User: The target is a sequence from the mitochondrial pentatricopeptide repeat-containing protein At3g16710 of Nicotiana: MGLNPDTISYTSMIAGFCKNGYVNEAFKLFKKMPHMPSVVPYNCLTDGCCKVNRVDKALMLYRRMQKLGVTPDIVTCTILIKGLCKRSKVEKAYKLFREMRLDPDKVAYTSMIDGLCKMRYVSEAFELFVEMPAKMPSVITYTCLIDGFCC

The starting design is a 94-residue minibinder: DDEDDEDDDDDDDDDDRRKRRIVKWLAEILKRLIENIREAQKEFDDEDNEKLQKLEQQAGKVLEKAKEGDVGRVFKAARELRKIWDGLEEMIED

Predicted starting complex, target first:
């Protein structure tokens, strides 16, 4: 079965509200969805919450989707790690990074390394760098490491 | 006036040990950066490779200073390497 047209419309509106910072309106639409939400509207809300500095609400969404049997994907976890690091909640981000049952992508590793470096956890940042597949580091990854180690 | 000089000496030794450890980690980072630059050179035109060759040479100089244990020069050289890198990031916008 393909997606219900009403579900597609709600998801598009939720994404639009999240993109423009209207997170409360996005939540109201989310609660009115006619079918159980997939991971996509959850990711939109999670990202919206992180962008308006409501990381605790983003974590609540993460727990809620797990309770309801909506499996977080790598996009979900990367959004949360990035948002937590942006708000200097690096220990929580690191816990999520280690506890997720997903292989980290480049953005998750780089966000985590950047957050660790900014909080002066350079040993942990180096450990993550060693864990990265050899070709995964990007220009941004090396920038974060050099800035963290040299500053 | 029974001073515990060992506590003061431990602070200085710990800072030097930390700096040497960071320099060793930086050397490992630079080794992988150089490998990645060399692989990237296989995929770019000769014009873009000239800039990558300059970056490789500078990273190599920083790596050699790190292998020699020259902590003060390593951090200064790594910051200079960062400036060359910023120019490459601007190119990647395309």
């Amino acid at each position: 079965m393909g997606l219900n047209p009403d579900t597609i419309s709600y998801t598009s509106m939720i994404a639009g509200f999240c993109k423009n910072g209207y997170v409360n309106e996005a939540f109201k639409l989310f609660k009115k969805m006619p079918h159980m939400p997939s991971v996509v509207p959850y990711n939109c809300l999670t990202d919206g919450c992180c962008k308006v500095n409501r990381v605790d609400k983003a974590l609540m969404l993460y727990r809620r989707m797990q309770k309801l049997g909506v499996t977080p994907d790598i996009v979900t976890c990367t959004i949360l790690i990035k948002g937590l690091c942006k708000r200097s909640k690096v220990e929580k981000a690191y816990k999520l990074f280690r506890e997720m049952r997903l292989d980290p992508d480049k953005v998750a590793y780089t966000s985590m390394i950047d957050g660790l470096c900014k909080m002066r956890y350079v040993s942990e940042a180096f450990e993550l760098f060693v864990e990265m597949p050899a070709k995964m580091p990007s220009v941004i990854t090396y920038t974060c490491l050099i800035d963290g180690f040299c500053c | 006036d029974d001073e515990d000089d060992e506590d003061d000496d431990d602070d200085d030794d710990d800072d030097d040990r930390r700096k040497r450890r960071i320099v060793k980690w930086l050397a490992e980072i630079l080794k992988r950066l150089i490998e990645n630059i060399r692989e990237a050179q296989k995929e770019f035109d000769d014009e873009d490779n000239e800039k990558l060759q300059k970056l490789e040479q500078q990273a190599g100089k920083v790596l050699e200073k790190a292998k020699e244990g020259d902590v003060g020069r390593v951090f200064k050289a790594a910051r200079e390497l960062r400036k060359i890198w910023d120019g490459l990031e601007e190119m990647i916008e395309d």

Where do they meet?

Model: Binder helices 1 and 3 lie against the target's C-terminal region. Helix 1 covers a largely hydrophobic surface including target V122, F126, F129, Y142 and F149, while helix 3 faces V139, T143, I146, D147 and C150. Nothing here has been made or tested, so all structures and binding effects are computed.

User: Taking the best design so far as the baseline each time, does I92F make a better binder?

Model: No, the two are predicted to be on par. Binder I92, on helix 3, packs against target V139, and phenylalanine does the same, finding no new partner for its ring.

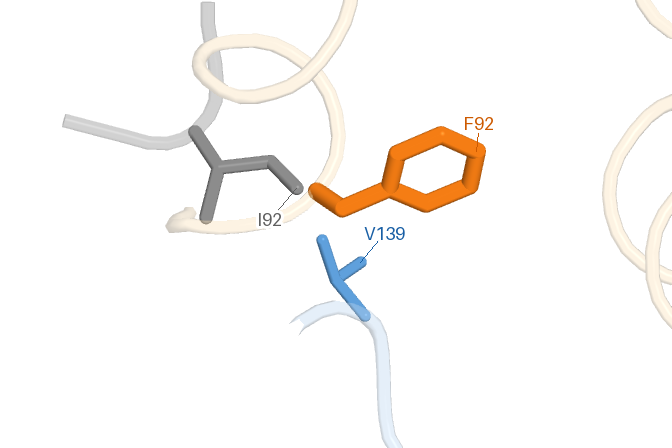
I92F beside target V139, with the old side chain gray, the new one orange and target residues blue. Each close-up shows one of several predicted models, with close polar atoms joined by dashes; the description keeps to bonds found in a majority of the models.

User: Is E39D enhancing, neutral or detrimental for affinity?

Model: Neutral, by prediction. Neither acid holds a steady contact with the target from this helix 1 position, so shortening the side chain probably matters little.

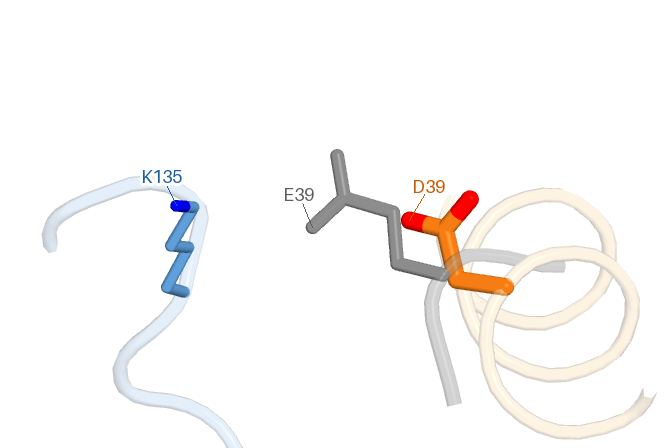
E39D with target K135.

User: Is A78K likely to hurt the interaction?

Model: Yes, it is predicted to hurt badly. Binder A78, on helix 3, just grazes target I146 and C150. With lysine, the candidate has no reliable modelled placement, so there are no new contacts to read. A long, charged side chain may be hard to accommodate beside those nonpolar residues.

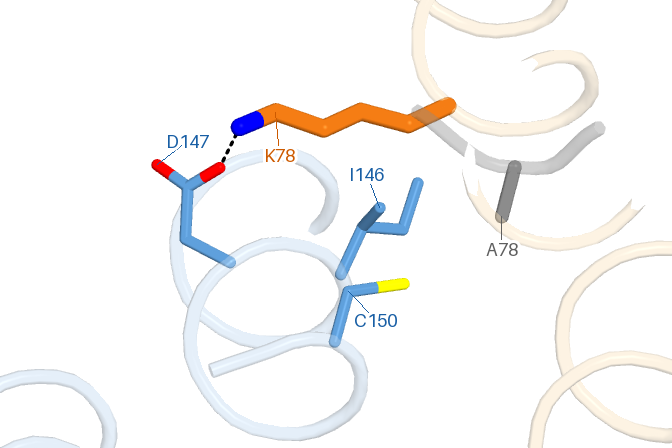
A78K with target I146, D147 and C150.

User: Does E89K beat the baseline?

Model: No, they come out level in the predictions. On helix 3, lysine keeps the glutamate's packing against target V139 but loses its hydrogen bond to T143. Elsewhere, binder L26 gains contact with target F149. The hydrogen bond seems dispensable, or its loss is offset.

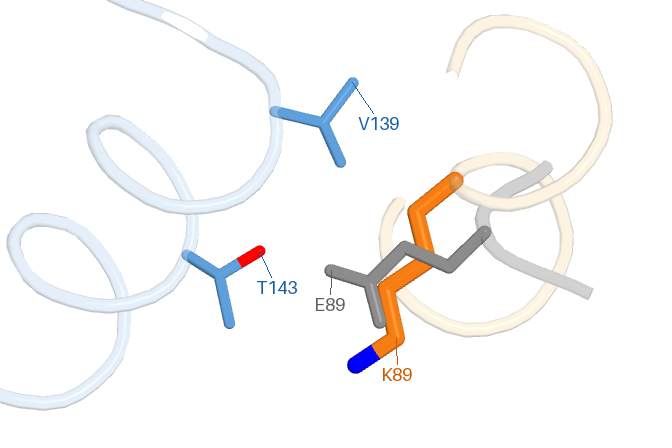
E89K with target V139 and T143.

User: How would you classify R32N?

Model: As detrimental to predicted affinity. Binder R32, on helix 1, lies against target F129 and hydrogen bonds to the backbone of F129 and M132. Asparagine keeps the packing but bonds instead to Y142 and the A134 backbone, while binder W85 loses target I146. The replacement bonds apparently cannot make up for arginine's long reach and flat, charged tip.

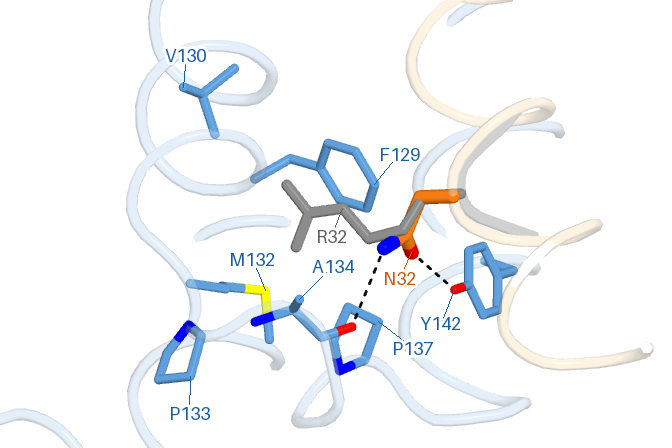
R32N with target F129, M132, A134, Y142 and their neighbours.

User: Would W85S weaken the interaction?

Model: No, it is predicted to help, and this candidate becomes the baseline. Binder W85, on helix 3, packs against target V139, Y142 and I146, whereas serine only brushes V139 and T143. However, binder L26 now reaches target F149, L81 reaches I146 and E89 reaches I140, although I22 loses V122. Removing the bulky ring may let the helices settle better against the target.

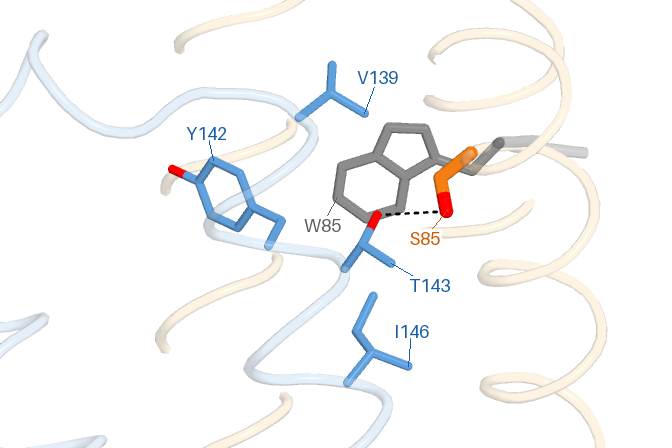
W85S with target V139, Y142, T143 and I146.

User: With W85S in place, does A78L give a better binder?

Model: No, the predictions put them on par, so alanine stays. Leucine turns a glancing contact with target I146 and C150 into packing on F149 and C150. Meanwhile binder F75 loses C150, E89 loses V139 and T143, and D86 approaches the like-charged target D147. Gains and losses may cancel. Since leucine fits, lysine's trouble was plausibly its charge or length.

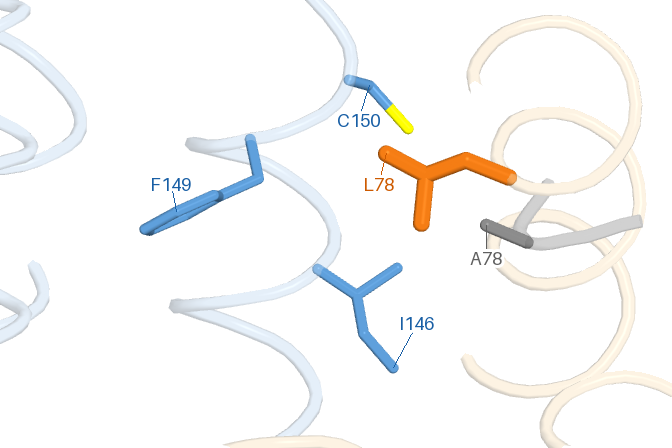
A78L with target I146, F149 and C150.

User: What class does E39D fall into on this baseline?

Model: Its computed effect is again neutral. Both glutamate and aspartate remain without a lasting partner on the target.

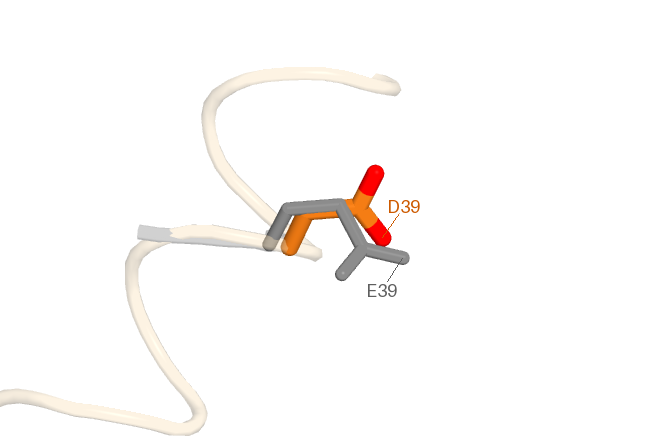
E39D, with no target residue near enough to be drawn.

User: Is I22L likely to harm binding?

Model: Yes, weaker binding is expected. Binder I22, on helix 1, rests on target F149. Leucine keeps that contact and adds V122, but binder L26 loses F149. The different branching may disturb neighbouring packing, though the contacts alone do not settle the cause.

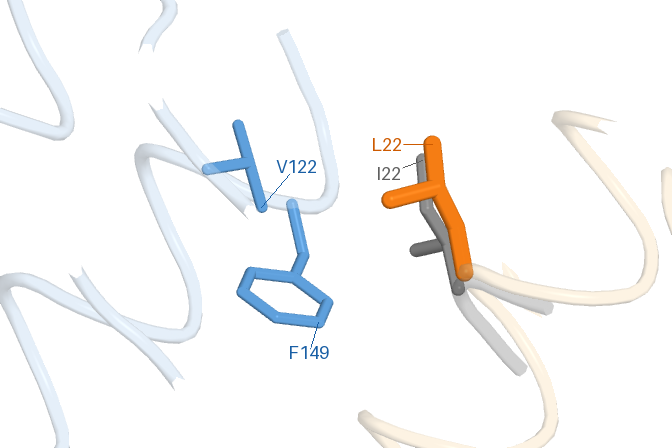
I22L with target V122 and F149.

User: Is the R32K version the better binder?

Model: No, it is predicted to be far poorer. In this baseline arginine packs on target F129, and so does lysine, leaving the drop unexplained by contacts. Together with R32N, it suggests that arginine's guanidinium group offers something that neither an amide nor a simple positive charge supplies.

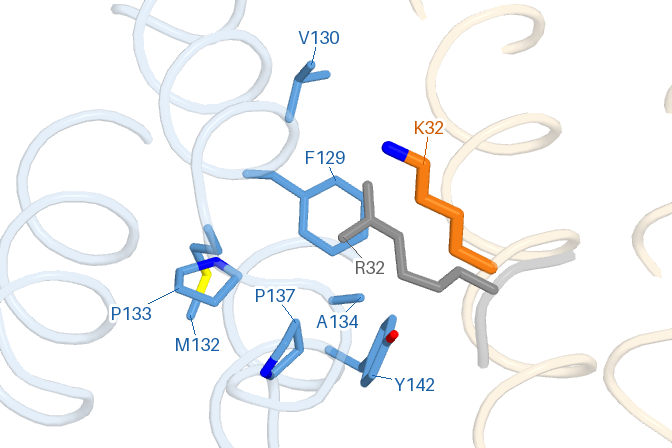
R32K with target F129, M132, Y142 and their neighbours.

User: Is I92L enhancing, neutral or detrimental?

Model: Neutral, as modelled. Isoleucine now only skims target V139, and leucine packs against it more fully, to no evident benefit. As with phenylalanine, the exact hydrophobic shape seems unimportant here.

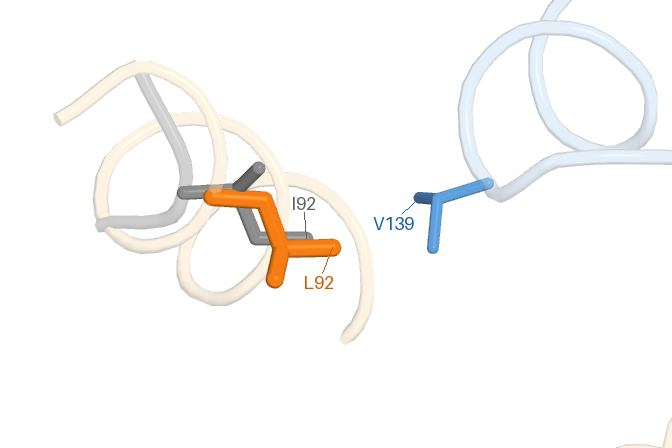
I92L with target V139.

User: Could D86E hurt the interaction?

Model: No, predicted binding stays about the same. Binder D86, on helix 3, has no steady target contact. The longer glutamate keeps the charge and just reaches target T143, probably too lightly to matter.

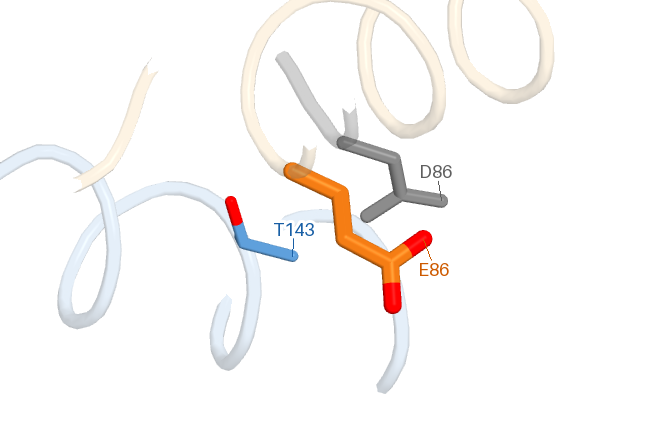
D86E with target T143.

User: Does F75I improve on the baseline?

Model: No, it is a much poorer binder in the predictions. Binder F75, on helix 3, packs against target C150, while isoleucine makes no stable contact. That contact also vanished with A78L at no net cost, so it may not be the whole explanation. The aromatic ring might also support the binder's own helix packing.

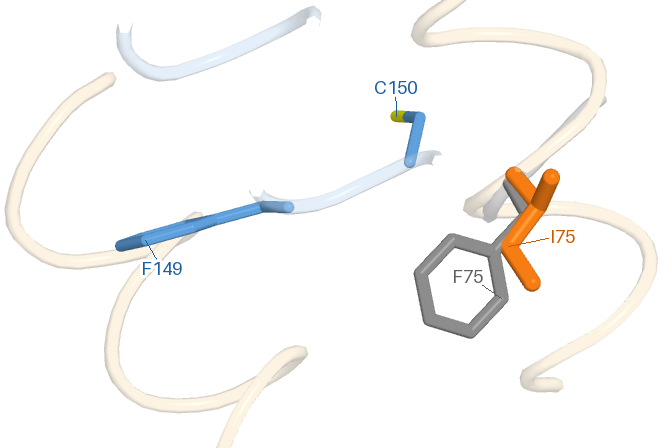
F75I with target F149 and C150.

User: How does N36F affect affinity?

Model: It enhances predicted affinity and is carried forward. Binder N36, on helix 1, hydrogen bonds to target Y142. Phenylalanine gives up that bond and packs against S138, V139 and Y142, while binder I22 regains target V122. Covering this partly nonpolar patch with a ring appears to be worth more than the polar bond.

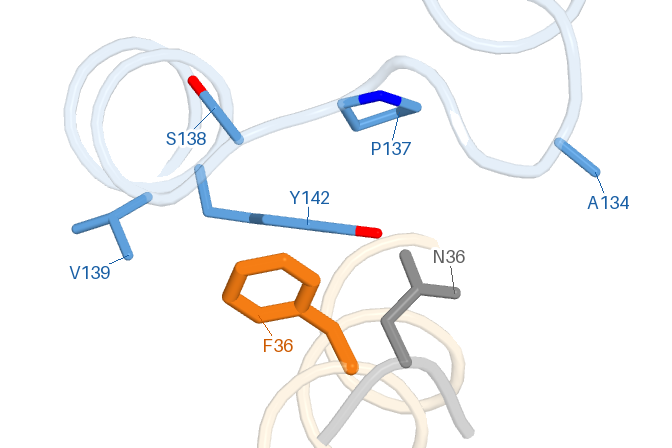
N36F with target S138, V139, Y142 and their neighbours.

User: On the W85S+N36F baseline, is R82K likely to hurt?

Model: No, it is expected to help, and it joins the baseline. Binder R82, on helix 3, forms a salt bridge with target D147 and packs on I146, D147 and C150. Lysine keeps the bridge while packing on D147 and C151. Binder S85 gains target I146, and F75 loses C150. The slimmer side chain may preserve the charge pairing while letting the helix sit more comfortably.

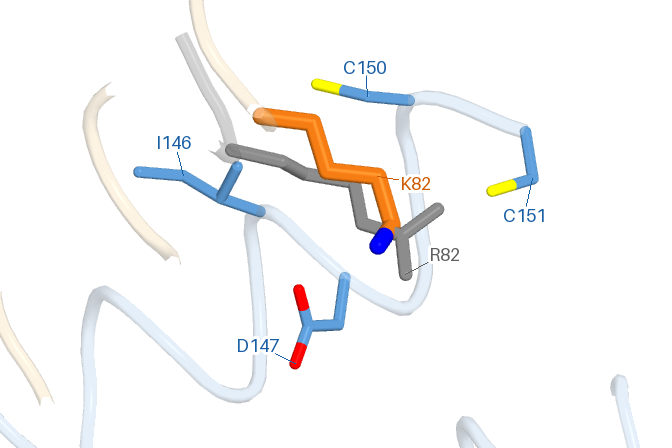
R82K with target I146, D147, C150 and C151.

User: Does L81F make a better binder than W85S+N36F+R82K?

Model: No, its predicted binding is far worse. Leucine and phenylalanine both pack on target I146 from helix 3, but with the ring, binder L26 loses target C150 and S85 loses I146. Binder D86 also moves away from the like-charged D147, which should be favorable in itself. Together, these shifts suggest that the larger side chain props the surfaces apart.

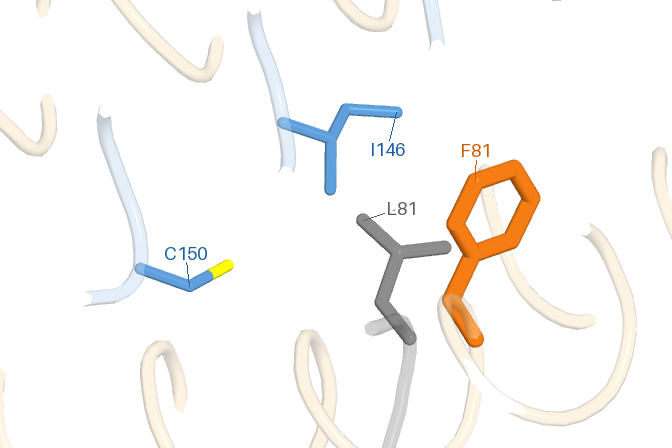
L81F with target I146 and C150.

User: Is W25R enhancing, neutral or detrimental?

Model: Neutral in the predictions, so tryptophan stays. Binder W25, on helix 1, packs against target V122, S123, F126 and F149. Arginine loses V122 but keeps both phenylalanines and hydrogen bonds to S123, while binder K82 gains target C150. Its long chain and flat tip may stand in for much of the ring's surface.

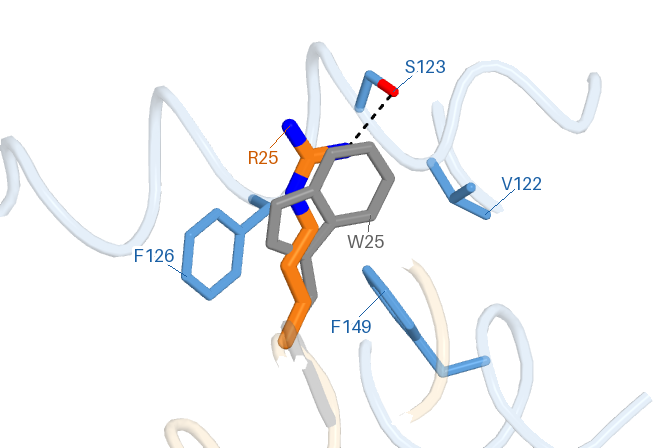
W25R with target V122, S123, F126 and F149.

User: Which design is best overall?

Model: W85S+N36F+R82K, which is predicted to bind far better than the start and has a confidently modelled interface. Its sequence is: DDEDDEDDDDDDDDDDRRKRRIVKWLAEILKRLIEFIREAQKEFDDEDNEKLQKLEQQAGKVLEKAKEGDVGRVFKAARELKKISDGLEEMIED

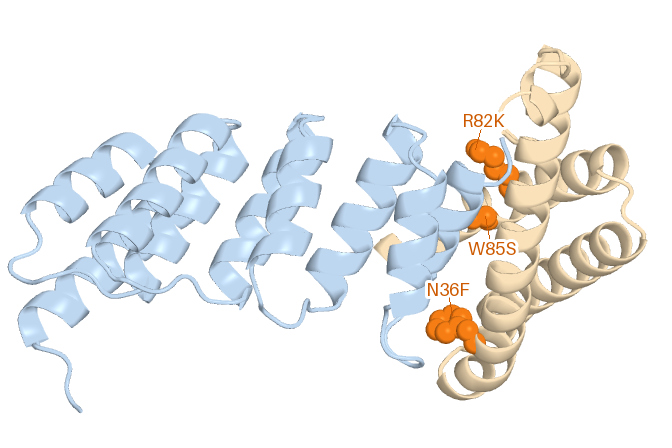
The final complex, with the target pale blue, the binder pale orange and side chains that differ from the start as orange spheres.

User: What does this target want from a binder?

Model: The predictions favor broad, largely hydrophobic coverage from helix 1. Binder I29 lies against target F126, F129, Y142, L145 and F149, with L26 on C150 and L33 on Y142, though none of these was varied. Isoleucine is preferred to leucine at binder position 22, and tryptophan or arginine serves at 25. Position 32 favors arginine against target F129, and 36 favors phenylalanine over target S138, V139 and Y142.

On helix 3, fit seems to matter more than bulk. The predictions favor leucine at 81 and a small serine at 85, both against target I146, with lysine at 82 pairing with target D147. Phenylalanine is worth keeping at 75, even without a steady target contact in the final design, and 78 accepts alanine or leucine. Positions 39, 86, 89 and 92 tolerate the substitutions tried.

The changes predicted to cost most are lysine at 32 or 78, isoleucine at 75 and phenylalanine at 81. Asparagine at 32, leucine at 22 and a return to tryptophan at 85 are also best avoided.